# Antibody Fv mutations against an HMA domain-containing protein

The target was an HMA domain-containing protein from Candidatus Lambdaproteobacteria: MKNATLKVEKMKCGGCTSKVEGIAKEFGLAEAKASFETGLLELGFEGDPDLNQLAQKITQAGYPAQLG

The starting Fv, numbered sequentially along each chain: VH: QVQLVQSGGEVKKPGASVKVSCKASGYISDTDVISWVRQAPGQGLEWMGWIVWHLGNTNYEQKFQGRVTMTTDTSTGTAYMELRSLTSDDTAVYYCARKKHEFSPKNYIEGFDVWGQGTTVTVSS VL: DIQLTQSPDSLAVSLGERATINCKSSQSLLDSFYNKDALAWYQQKPGQPPKLLIYWASDRFSGVPDRFSGSGSGTDFTLTISSLQAEDVAVYYCQQLYAPPYTFGGGTKVDIK

Predicted complex (target, then binder):
């Protein structure tokens, strides 16, 4: 399993992290964990998903995100 | 097997500052969370804030905003909490506590699983 | 801020009997992604730091005896000690970890009747 991390802004509570994690799951990632403490979304996956497109989707949901 | 060992008790006068240390023996992940929690004599637990170990992100409870500073020195494995402008209402036992960062859901403990022994701070004139 | 209200403030229970402690949150603590509530329970004995008993409302922490169980969801949570032992005399606290500030309940003192 491959891993990557996104920096995600504006997550304030479990509602925010749940929404961000849900976007990652809907995008097809095997595992996702968001933390409002760290401001990070940690991802587990196989293959080569387009993580820049995932970051764009998360940003469009109101949580500015970038690879990082 | 992480242990948190805190600095010794202190007696302070009103208006002074106190800086309590919390040394980790054992591994602390860069993204583990250290909270500071205090308990006044005969009272319940009061969460003061957190610091993310290596990343340094902080969040302070509103009543302490402007008076508290939480830091870490990862080279010595030590977290610090400084509380300024002390009053008698700040007399309490101060605890540091760790919440482990986990990526895997089945290992994910949403709770503070390691606590320091506590540091008594007495503020009196 | 999320308030946690514990009840009762104190209770006395005979050895071997059931002790029940309630914690009510001012808002839902449900993490919809994990389908679990961000609620922890701690035990604190005199002169000691708190010890984690339960996390995610119902998951028992390692080394905690199985007479301790957590239940409930959303806003209403319960800690149950199925057969009270002498060493269970303590103050018990709930804590929410859904959003900062990570508030605690006011505590429930459990004594032997």
């Amino acid at each position: 399993m491959k891993n990557a991390t996104l920096k995600v802004e504006k997550m304030k509570c479990g509602g925010c992290t749940s929404k961000v994690e849900g976007i990652a799951k809907e995008f097809g990632l095997a595992e996702a964990k968001a933390s409002f403490e760290t401001g990070l979304l940690e991802l587990g996956f196989e293959g080569d998903p387009d993580l820049n497109q995932l970051a764009q989707k998360i940003t469009q949901a109101g949580y500015p995100a970038q690879l990082g | 097997q992480v242990q948190l060992v805190q600095s010794g008790g202190e007696v302070k006068k009103p208006g002074a500052s106190v800086k309590v240390s919390c040394k980790a023996s054992g591994y602390i992940s860069d993204t583990d969370v250290i909270s500071w929690v205090r308990q006044a004599p005969g009272q319940g637990l009061e969460w003061m804030g957190w610091i993310v170990w290596h990343l340094g992100n902080t969040n302070y409870e509103q009543k302490f905003q402007g008076r508290v500073t939480m830091t870490t020195d990862t080279s010595t494995g030590t977290a610090y909490m400084e509380l300024r402008s002390l009053t008698s209402d700040d007399t309490a036992v101060y605890y540091c506590a760790r919440k482990k960062h986990e990526f895997s859901p089945k290992n994910y403990i949403e709770g503070f699983d390691v606590w320091g022994q506590g540091t008594t701070v007495t503020v009196s004139s | 801020d999320i308030q946690l209200t514990q009840s009762p403030d104190s209770l006395a229970v005979s050895l071997g009997e059931r002790a029940t402690i309630n914690c009510k949150s001012s808002q839902s603590l449900l993490d919809s992604f994990y389908n679990k509530d961000a609620l922890a329970w701690y035990q604190q004995k005199p002169g000691q730091p708190p010890k984690l008993l339960i996390y995610w409302a119902s998951d028992r922490f390692s080394g905690v005896p199985d007479r301790f169980s957590g239940s409930g969801s959303g806003t209403d949570f319960t800690l149950t000690i199925s057969s009270l032992q002498a060493e269970d005399v303590a103050v018990y606290y709930c804590q929410q970890l859904y959003a900062p500030p990570y508030t605690f309940g006011g505590g429930t003192k459990v004594d032997i009747k």

Nothing here was measured experimentally; all structures and effects on binding are computational predictions.

## Light-chain Tyr34Pro

Light-chain Tyr34Pro came out as probably much looser than the starting design, the first incumbent. In CDR-L1, the tyrosine had packed against Glu21 on the target's helix, whereas proline made no steady contact. Across the interface, heavy-chain Phe103 also lost its contact with target Ala32. Proline restricts the backbone and lacks an amide hydrogen, so the cost may have included a disturbed loop as well as the missing ring.

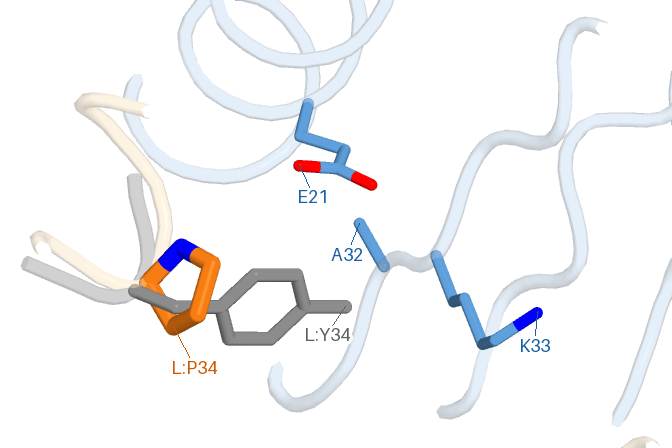
Light-chain Tyr34Pro with target Glu21, Ala32 and Lys33, showing the old side chain in gray, the new one in orange and target residues in blue. These views use one predicted model apiece and draw its polar contacts as dashes; the discussion ignores those that don't recur across predictions.

## Light-chain Tyr102Arg

Per the model, light-chain Tyr102Arg moved binding downward relative to the incumbent. This CDR-L3 tyrosine had packed on Phe36 and hydrogen-bonded to Glu37, neighbors in a target loop. Arginine still touched Phe36 and formed a salt bridge with Glu37, which looks attractive on paper. But heavy-chain Lys99 already paired with that carboxylate, and a second cation may not have repaid the cost of shedding its water or replaced the fit of an aromatic ring. Tyrosine stayed.

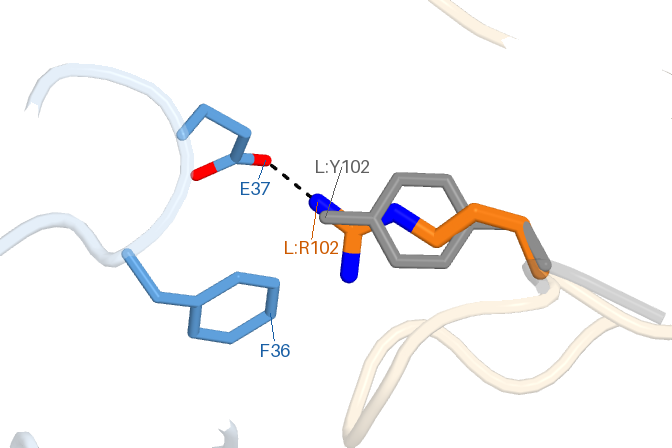
Light-chain Tyr102Arg with target Phe36 and Glu37.

## Light-chain Ala38Val

With light-chain Ala38Val, the Fv was predicted to bind the target more readily, and this design became the incumbent. Neither alanine nor valine at this CDR-L1 position made steady contact with the target, so the contacts do not explain the gain. The larger side chain might have supported the loop from within the antibody, but that is conjecture.

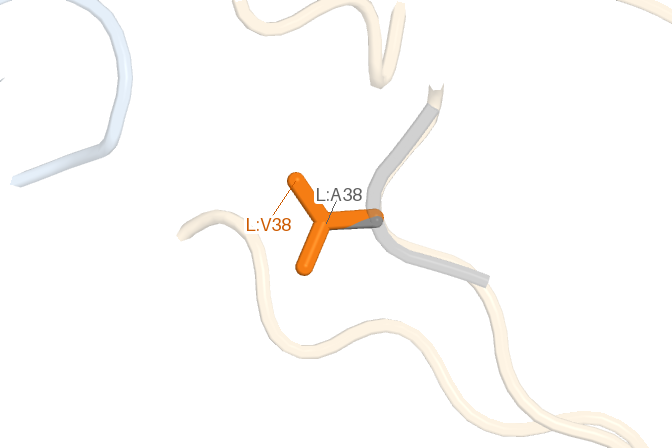
Light-chain Ala38Val, with no target residue close enough to be drawn.

## Heavy-chain Val33Leu

Heavy-chain Val33Leu appeared to leave predicted affinity lower, and it was dropped. Both residues packed against target Glu37 from CDR-H1, so no lost contact accounts for the result. That glutamate was also flanked by heavy-chain Trp50, Val52 and Lys99, and the longer leucine may have fitted less comfortably in such close quarters.

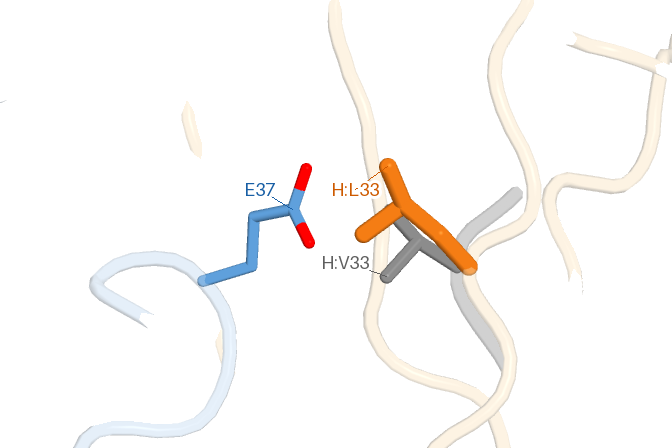
Heavy-chain Val33Leu with target Glu37.

## Heavy-chain Phe103Leu

Heavy-chain Phe103Leu was flagged as probably far looser than the incumbent. The CDR-H3 phenylalanine had lain across the target's strands, covering Glu31, Ala32 and Lys33 on one and Glu42, Leu43 and Gly44 on another. Leucine reached only Glu42. A flat ring can rest on backbone and on the aliphatic stems of charged side chains, especially where a glycine leaves room. Hydrophobicity alone seemed insufficient, and phenylalanine was retained.

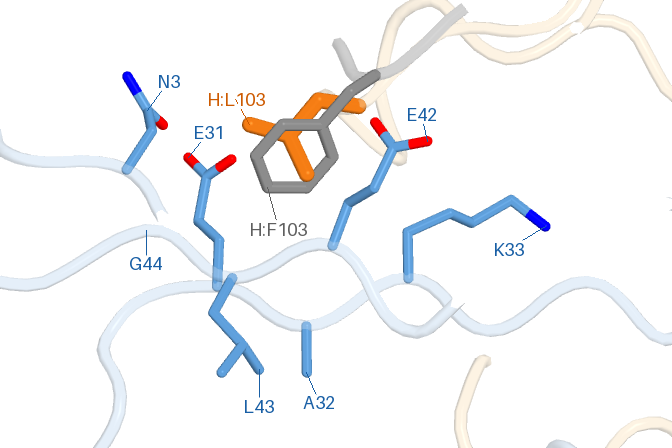
Heavy-chain Phe103Leu with the target's strand residues, including Glu31, Ala32, Lys33, Glu42, Leu43 and Gly44.

## Light-chain Phe33Ile

Modelled binding fell sharply after light-chain Phe33Ile, leaving the incumbent in place. From CDR-L1, phenylalanine had packed along the target's helix at Ser18, Glu21, Gly22 and Lys25. Isoleucine lost Gly22 while keeping the others. The backbone hydrogen bond from light-chain Ser32 to target Ser18 also disappeared, as did the contact of heavy-chain Phe103 with target Glu31. A glycine leaves a shallow hollow on a helix, which the ring presumably filled better than a short, branched side chain could.

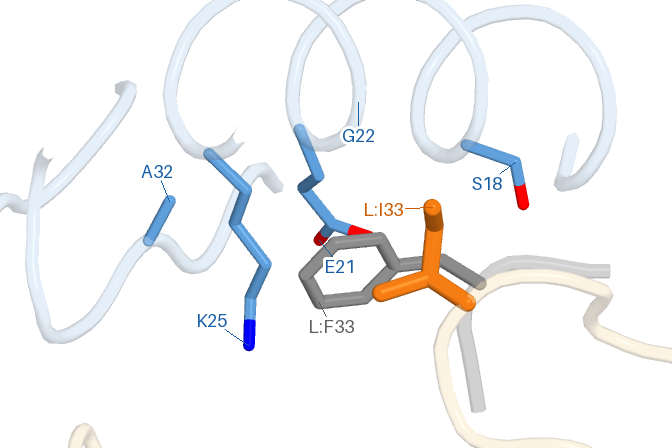
Light-chain Phe33Ile with target Ser18, Glu21, Gly22, Lys25 and Ala32.

## Light-chain Phe33Leu

Carrying light-chain Phe33Leu, the Fv was expected to bind much less readily than the incumbent. Leucine touched target Ser18 and Glu21 but neither Gly22 nor Lys25, and light-chain Ser32 again lost its backbone hydrogen bond to Ser18. Since leucine branches farther from the backbone than isoleucine, beta-branching was unlikely to be the shared problem. The simpler inference was that this position needed the reach and flat face of the ring, which was kept.

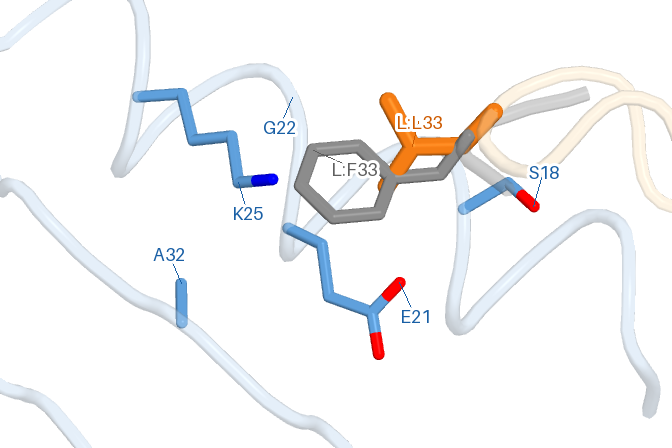
Light-chain Phe33Leu with target Ser18, Glu21, Gly22, Lys25 and Ala32.

## Heavy-chain Thr31Lys

It seemed from the prediction that heavy-chain Thr31Lys left affinity higher, and it joined light-chain Val38 in the new incumbent. The CDR-H1 threonine had touched only target Thr38. Lysine kept that contact and extended along the adjoining strand to Leu40 and Glu42. Its methylene groups may have supplied useful packing, and a positive charge should suit the neighborhood of a glutamate, although no salt bridge was seen.

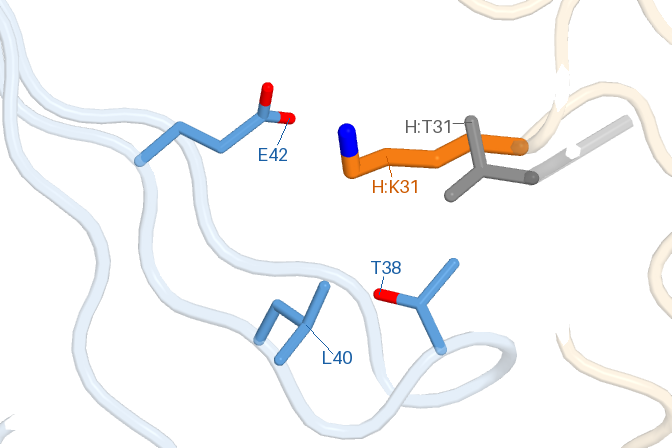
Heavy-chain Thr31Lys with target Thr38, Leu40 and Glu42.

## Heavy-chain Tyr108Asn

Heavy-chain Tyr108Asn was probably indistinguishable from the incumbent in computed binding. The CDR-H3 tyrosine had packed against target Lys33, and asparagine hydrogen-bonded to it instead. Lysine offers both a nonpolar stem and a polar tip, so the two ways of engaging it may have been worth about the same. The mutation was not carried forward.

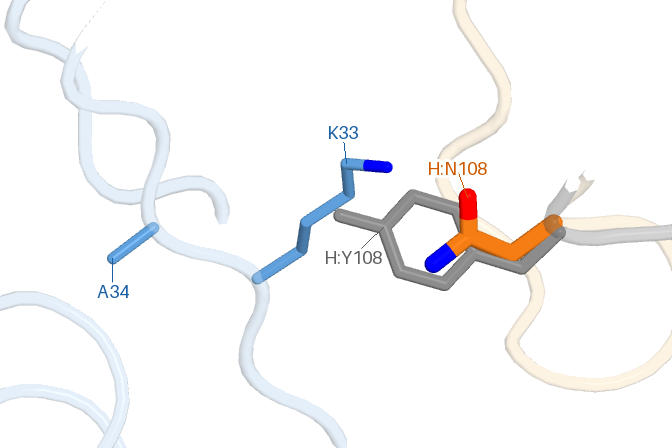
Heavy-chain Tyr108Asn with target Lys33 and Ala34.

## Light-chain Tyr98Trp

In the model, light-chain Tyr98Trp moved binding neither up nor down, so tyrosine remained. Both CDR-L3 residues packed on target Cys13 and Gly14, at the start of the helix, and made a backbone-to-backbone hydrogen bond with Gly14. Tryptophan exchanged a hydrogen bond to the Gly15 backbone for packing on that residue, while heavy-chain Glu110 gained a salt bridge with target Lys33. These changes may have offset one another, or the shared ring packing and backbone bond may have mattered most.

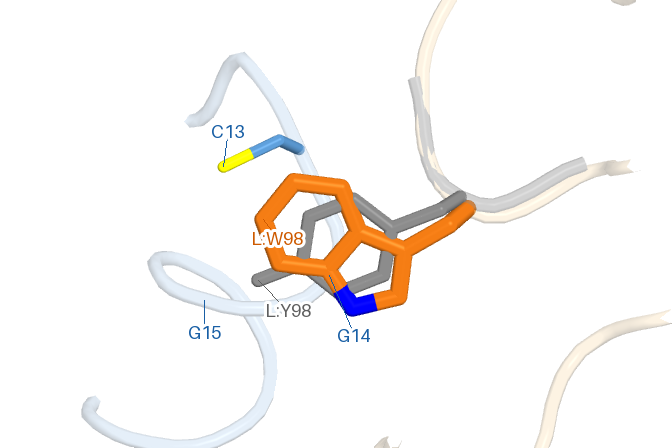
Light-chain Tyr98Trp with target Cys13, Gly14 and Gly15.

## Light-chain Asp31Tyr

With light-chain Asp31Tyr, the Fv was predicted to engage the target more readily, and the mutation entered the incumbent. The CDR-L1 aspartate had placed a negative charge close to target Glu21. Tyrosine removed that pairing and packed along the helix on Gly14, Thr17, Ser18 and Glu21, hydrogen-bonding to Thr17, Glu21 and the backbone of Ser18. Light-chain Phe33 also gained a backbone hydrogen bond to Ser18. Relief of repulsion and the new contacts probably both helped, though this one substitution could not separate them.

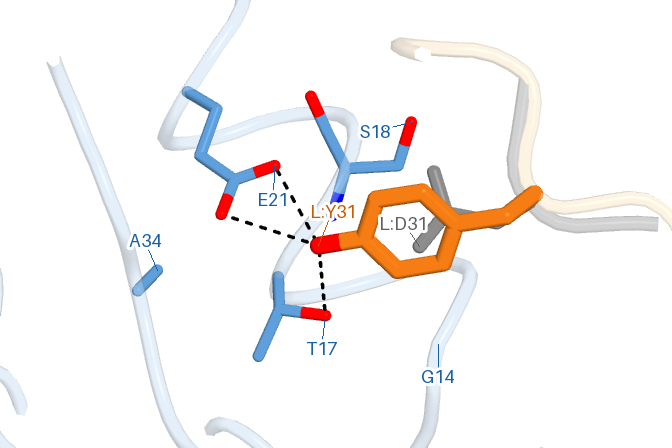
Light-chain Asp31Tyr with target Gly14, Thr17, Ser18, Glu21 and Ala34.

## Light-chain Ala99Trp

Light-chain Ala99Trp seemed to lower the computed affinity and was set aside. Alanine in CDR-L3 had packed on target Cys13, and the much larger tryptophan found no additional partner. The contacts give no direct reason for the loss, but the indole may have been awkward to accommodate beside this target loop.

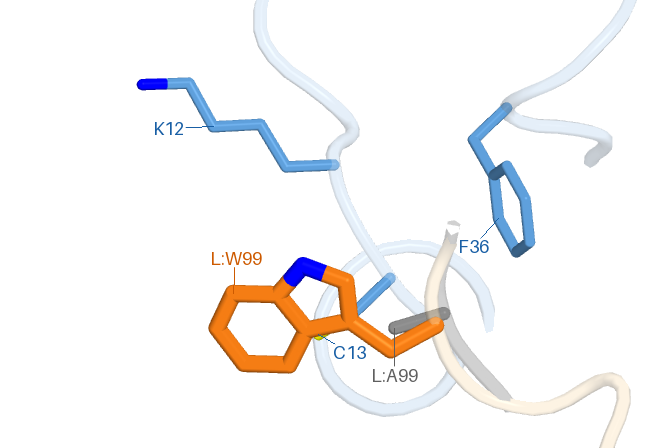
Light-chain Ala99Trp with target Lys12, Cys13 and Phe36.

## Heavy-chain Pro105Ala

Heavy-chain Pro105Ala was predicted to bind about as tightly as the incumbent, which stood. The proline had packed against target Glu31, and alanine made no steady contact. Apparently neither that contact nor the proline's restraint on CDR-H3 contributed much.

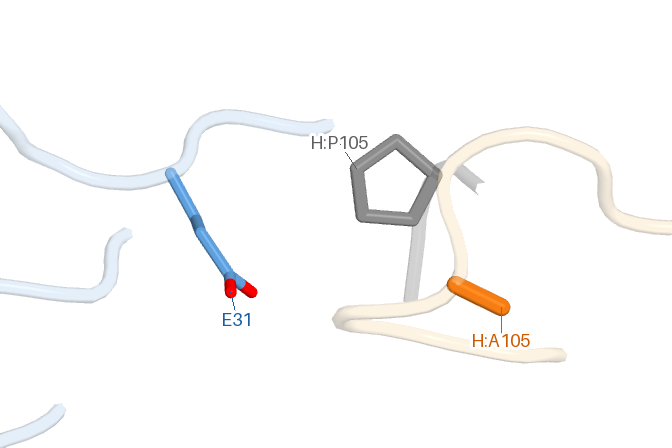
Heavy-chain Pro105Ala with target Glu31.

## Heavy-chain Asn57Asp

According to the model, heavy-chain Asn57Asp shifted binding in neither direction and was not adopted. The CDR-H2 asparagine had hydrogen-bonded to the backbone of target Glu37 and Thr38. Aspartate, which lacks the amide donor, only grazed those residues. Exposed hydrogen bonds often yield little because water can replace them, which may have been the case here.

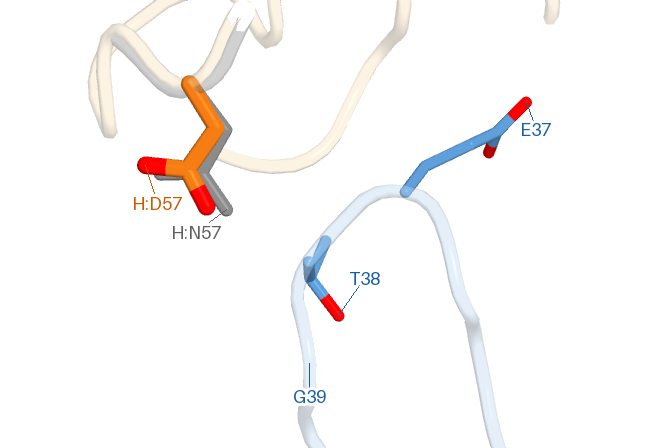
Heavy-chain Asn57Asp with target Glu37, Thr38 and Gly39.

## Heavy-chain Asn57His

Given heavy-chain Asn57His, the Fv was expected to bind as before. Histidine preserved the hydrogen bond to the backbone of target Glu37 and packed on Thr38 instead of bonding to it. Holding the loop this way offered no evident advantage, and the incumbent kept asparagine.

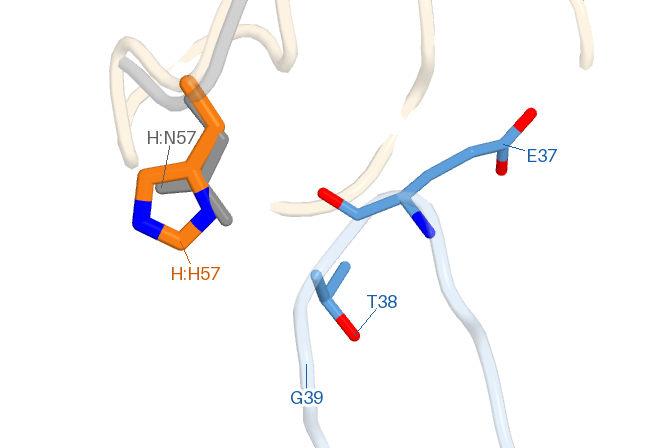
Heavy-chain Asn57His with target Glu37, Thr38 and Gly39.

## Heavy-chain Asn57Gly

Heavy-chain Asn57Gly appeared to leave predicted affinity where it was, and the incumbent was unchanged. Glycine gave up the bonds to target Glu37 and Thr38 and made no steady contact. Together with aspartate and histidine, this suggested that the side chain here added little, however neat its hydrogen bonds looked.

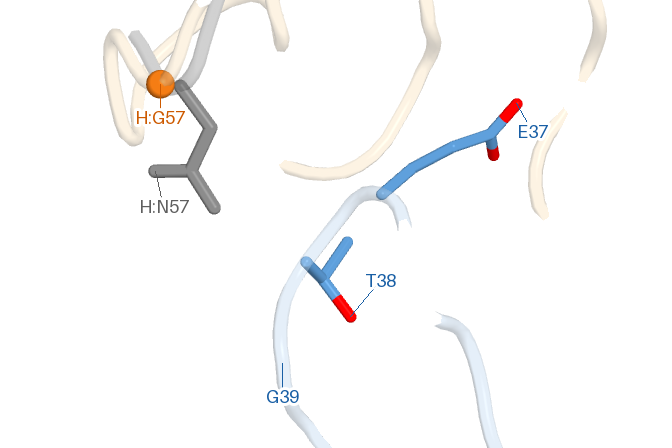
Heavy-chain Asn57Gly with target Glu37, Thr38 and Gly39.

## Heavy-chain His101Trp

Heavy-chain His101Trp was flagged as probably no tighter or looser than the incumbent, and histidine stayed. In CDR-H3, it had hydrogen-bonded to target Glu42, whereas tryptophan packed on Glu42 and Lys33. Meanwhile, heavy-chain Lys31 lost contact with target Leu40 and Glu42, and light-chain Ser32 lost its backbone bond to target Ser18. The new packing may have compensated for these losses, or the lost contacts may have been individually modest.

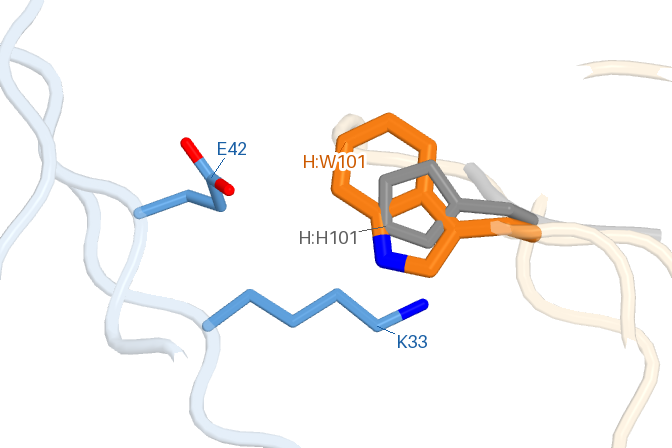
Heavy-chain His101Trp with target Lys33 and Glu42.

## The design with light-chain Asp31Tyr/Ala38Val and heavy-chain Thr31Lys

The best design overall combined light-chain Asp31Tyr/Ala38Val with heavy-chain Thr31Lys. It was predicted to bind far better than the start, with a confidently modelled interface.

Its sequence was: VH: QVQLVQSGGEVKKPGASVKVSCKASGYISDKDVISWVRQAPGQGLEWMGWIVWHLGNTNYEQKFQGRVTMTTDTSTGTAYMELRSLTSDDTAVYYCARKKHEFSPKNYIEGFDVWGQGTTVTVSS VL: DIQLTQSPDSLAVSLGERATINCKSSQSLLYSFYNKDVLAWYQQKPGQPPKLLIYWASDRFSGVPDRFSGSGSGTDFTLTISSLQAEDVAVYYCQQLYAPPYTFGGGTKVDIK

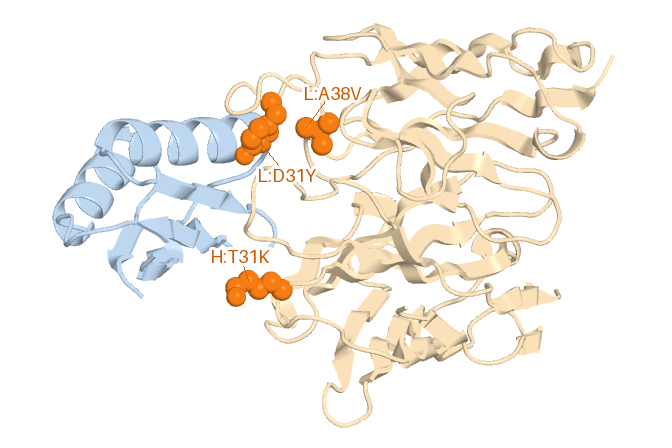
The whole final complex, with the target in pale blue, the Fv in pale orange and the side chains that differ from the start as orange spheres.

## What the predictions favor against this target

The predictions favored aromatic rings on the target's helix and strands: light-chain Phe33 over Gly22 and its neighbors, and heavy-chain Phe103 across Glu31 to Lys33 and Glu42 to Gly44. The aliphatic replacements tried there were very costly. Beside target Glu21, light-chain position 31 did better with tyrosine, which both packed and hydrogen-bonded, than with an acid. Proline at light-chain 34 is best avoided, although Tyr34 itself no longer made steady contact in the final model.

Around the target's Phe36 and Glu37, the predictions preferred light-chain Tyr102 to arginine and a compact heavy-chain Val33 to leucine. Heavy-chain Trp50 and Lys99 also engaged this loop but were never varied. A long, basic side chain was favored at heavy-chain 31, near target Leu40 and Glu42. Near target Cys13, light-chain 98 accepted either tyrosine or tryptophan, while light-chain 99 did better with alanine than with a bulky ring. Valine was favored at light-chain 38 without touching the target.

Heavy-chain positions 57, 101, 105 and 108 tolerated the substitutions tried without gaining from them. Above all, the predictions favored keeping the broadly packed rings and avoiding a negative charge beside the target's Glu21.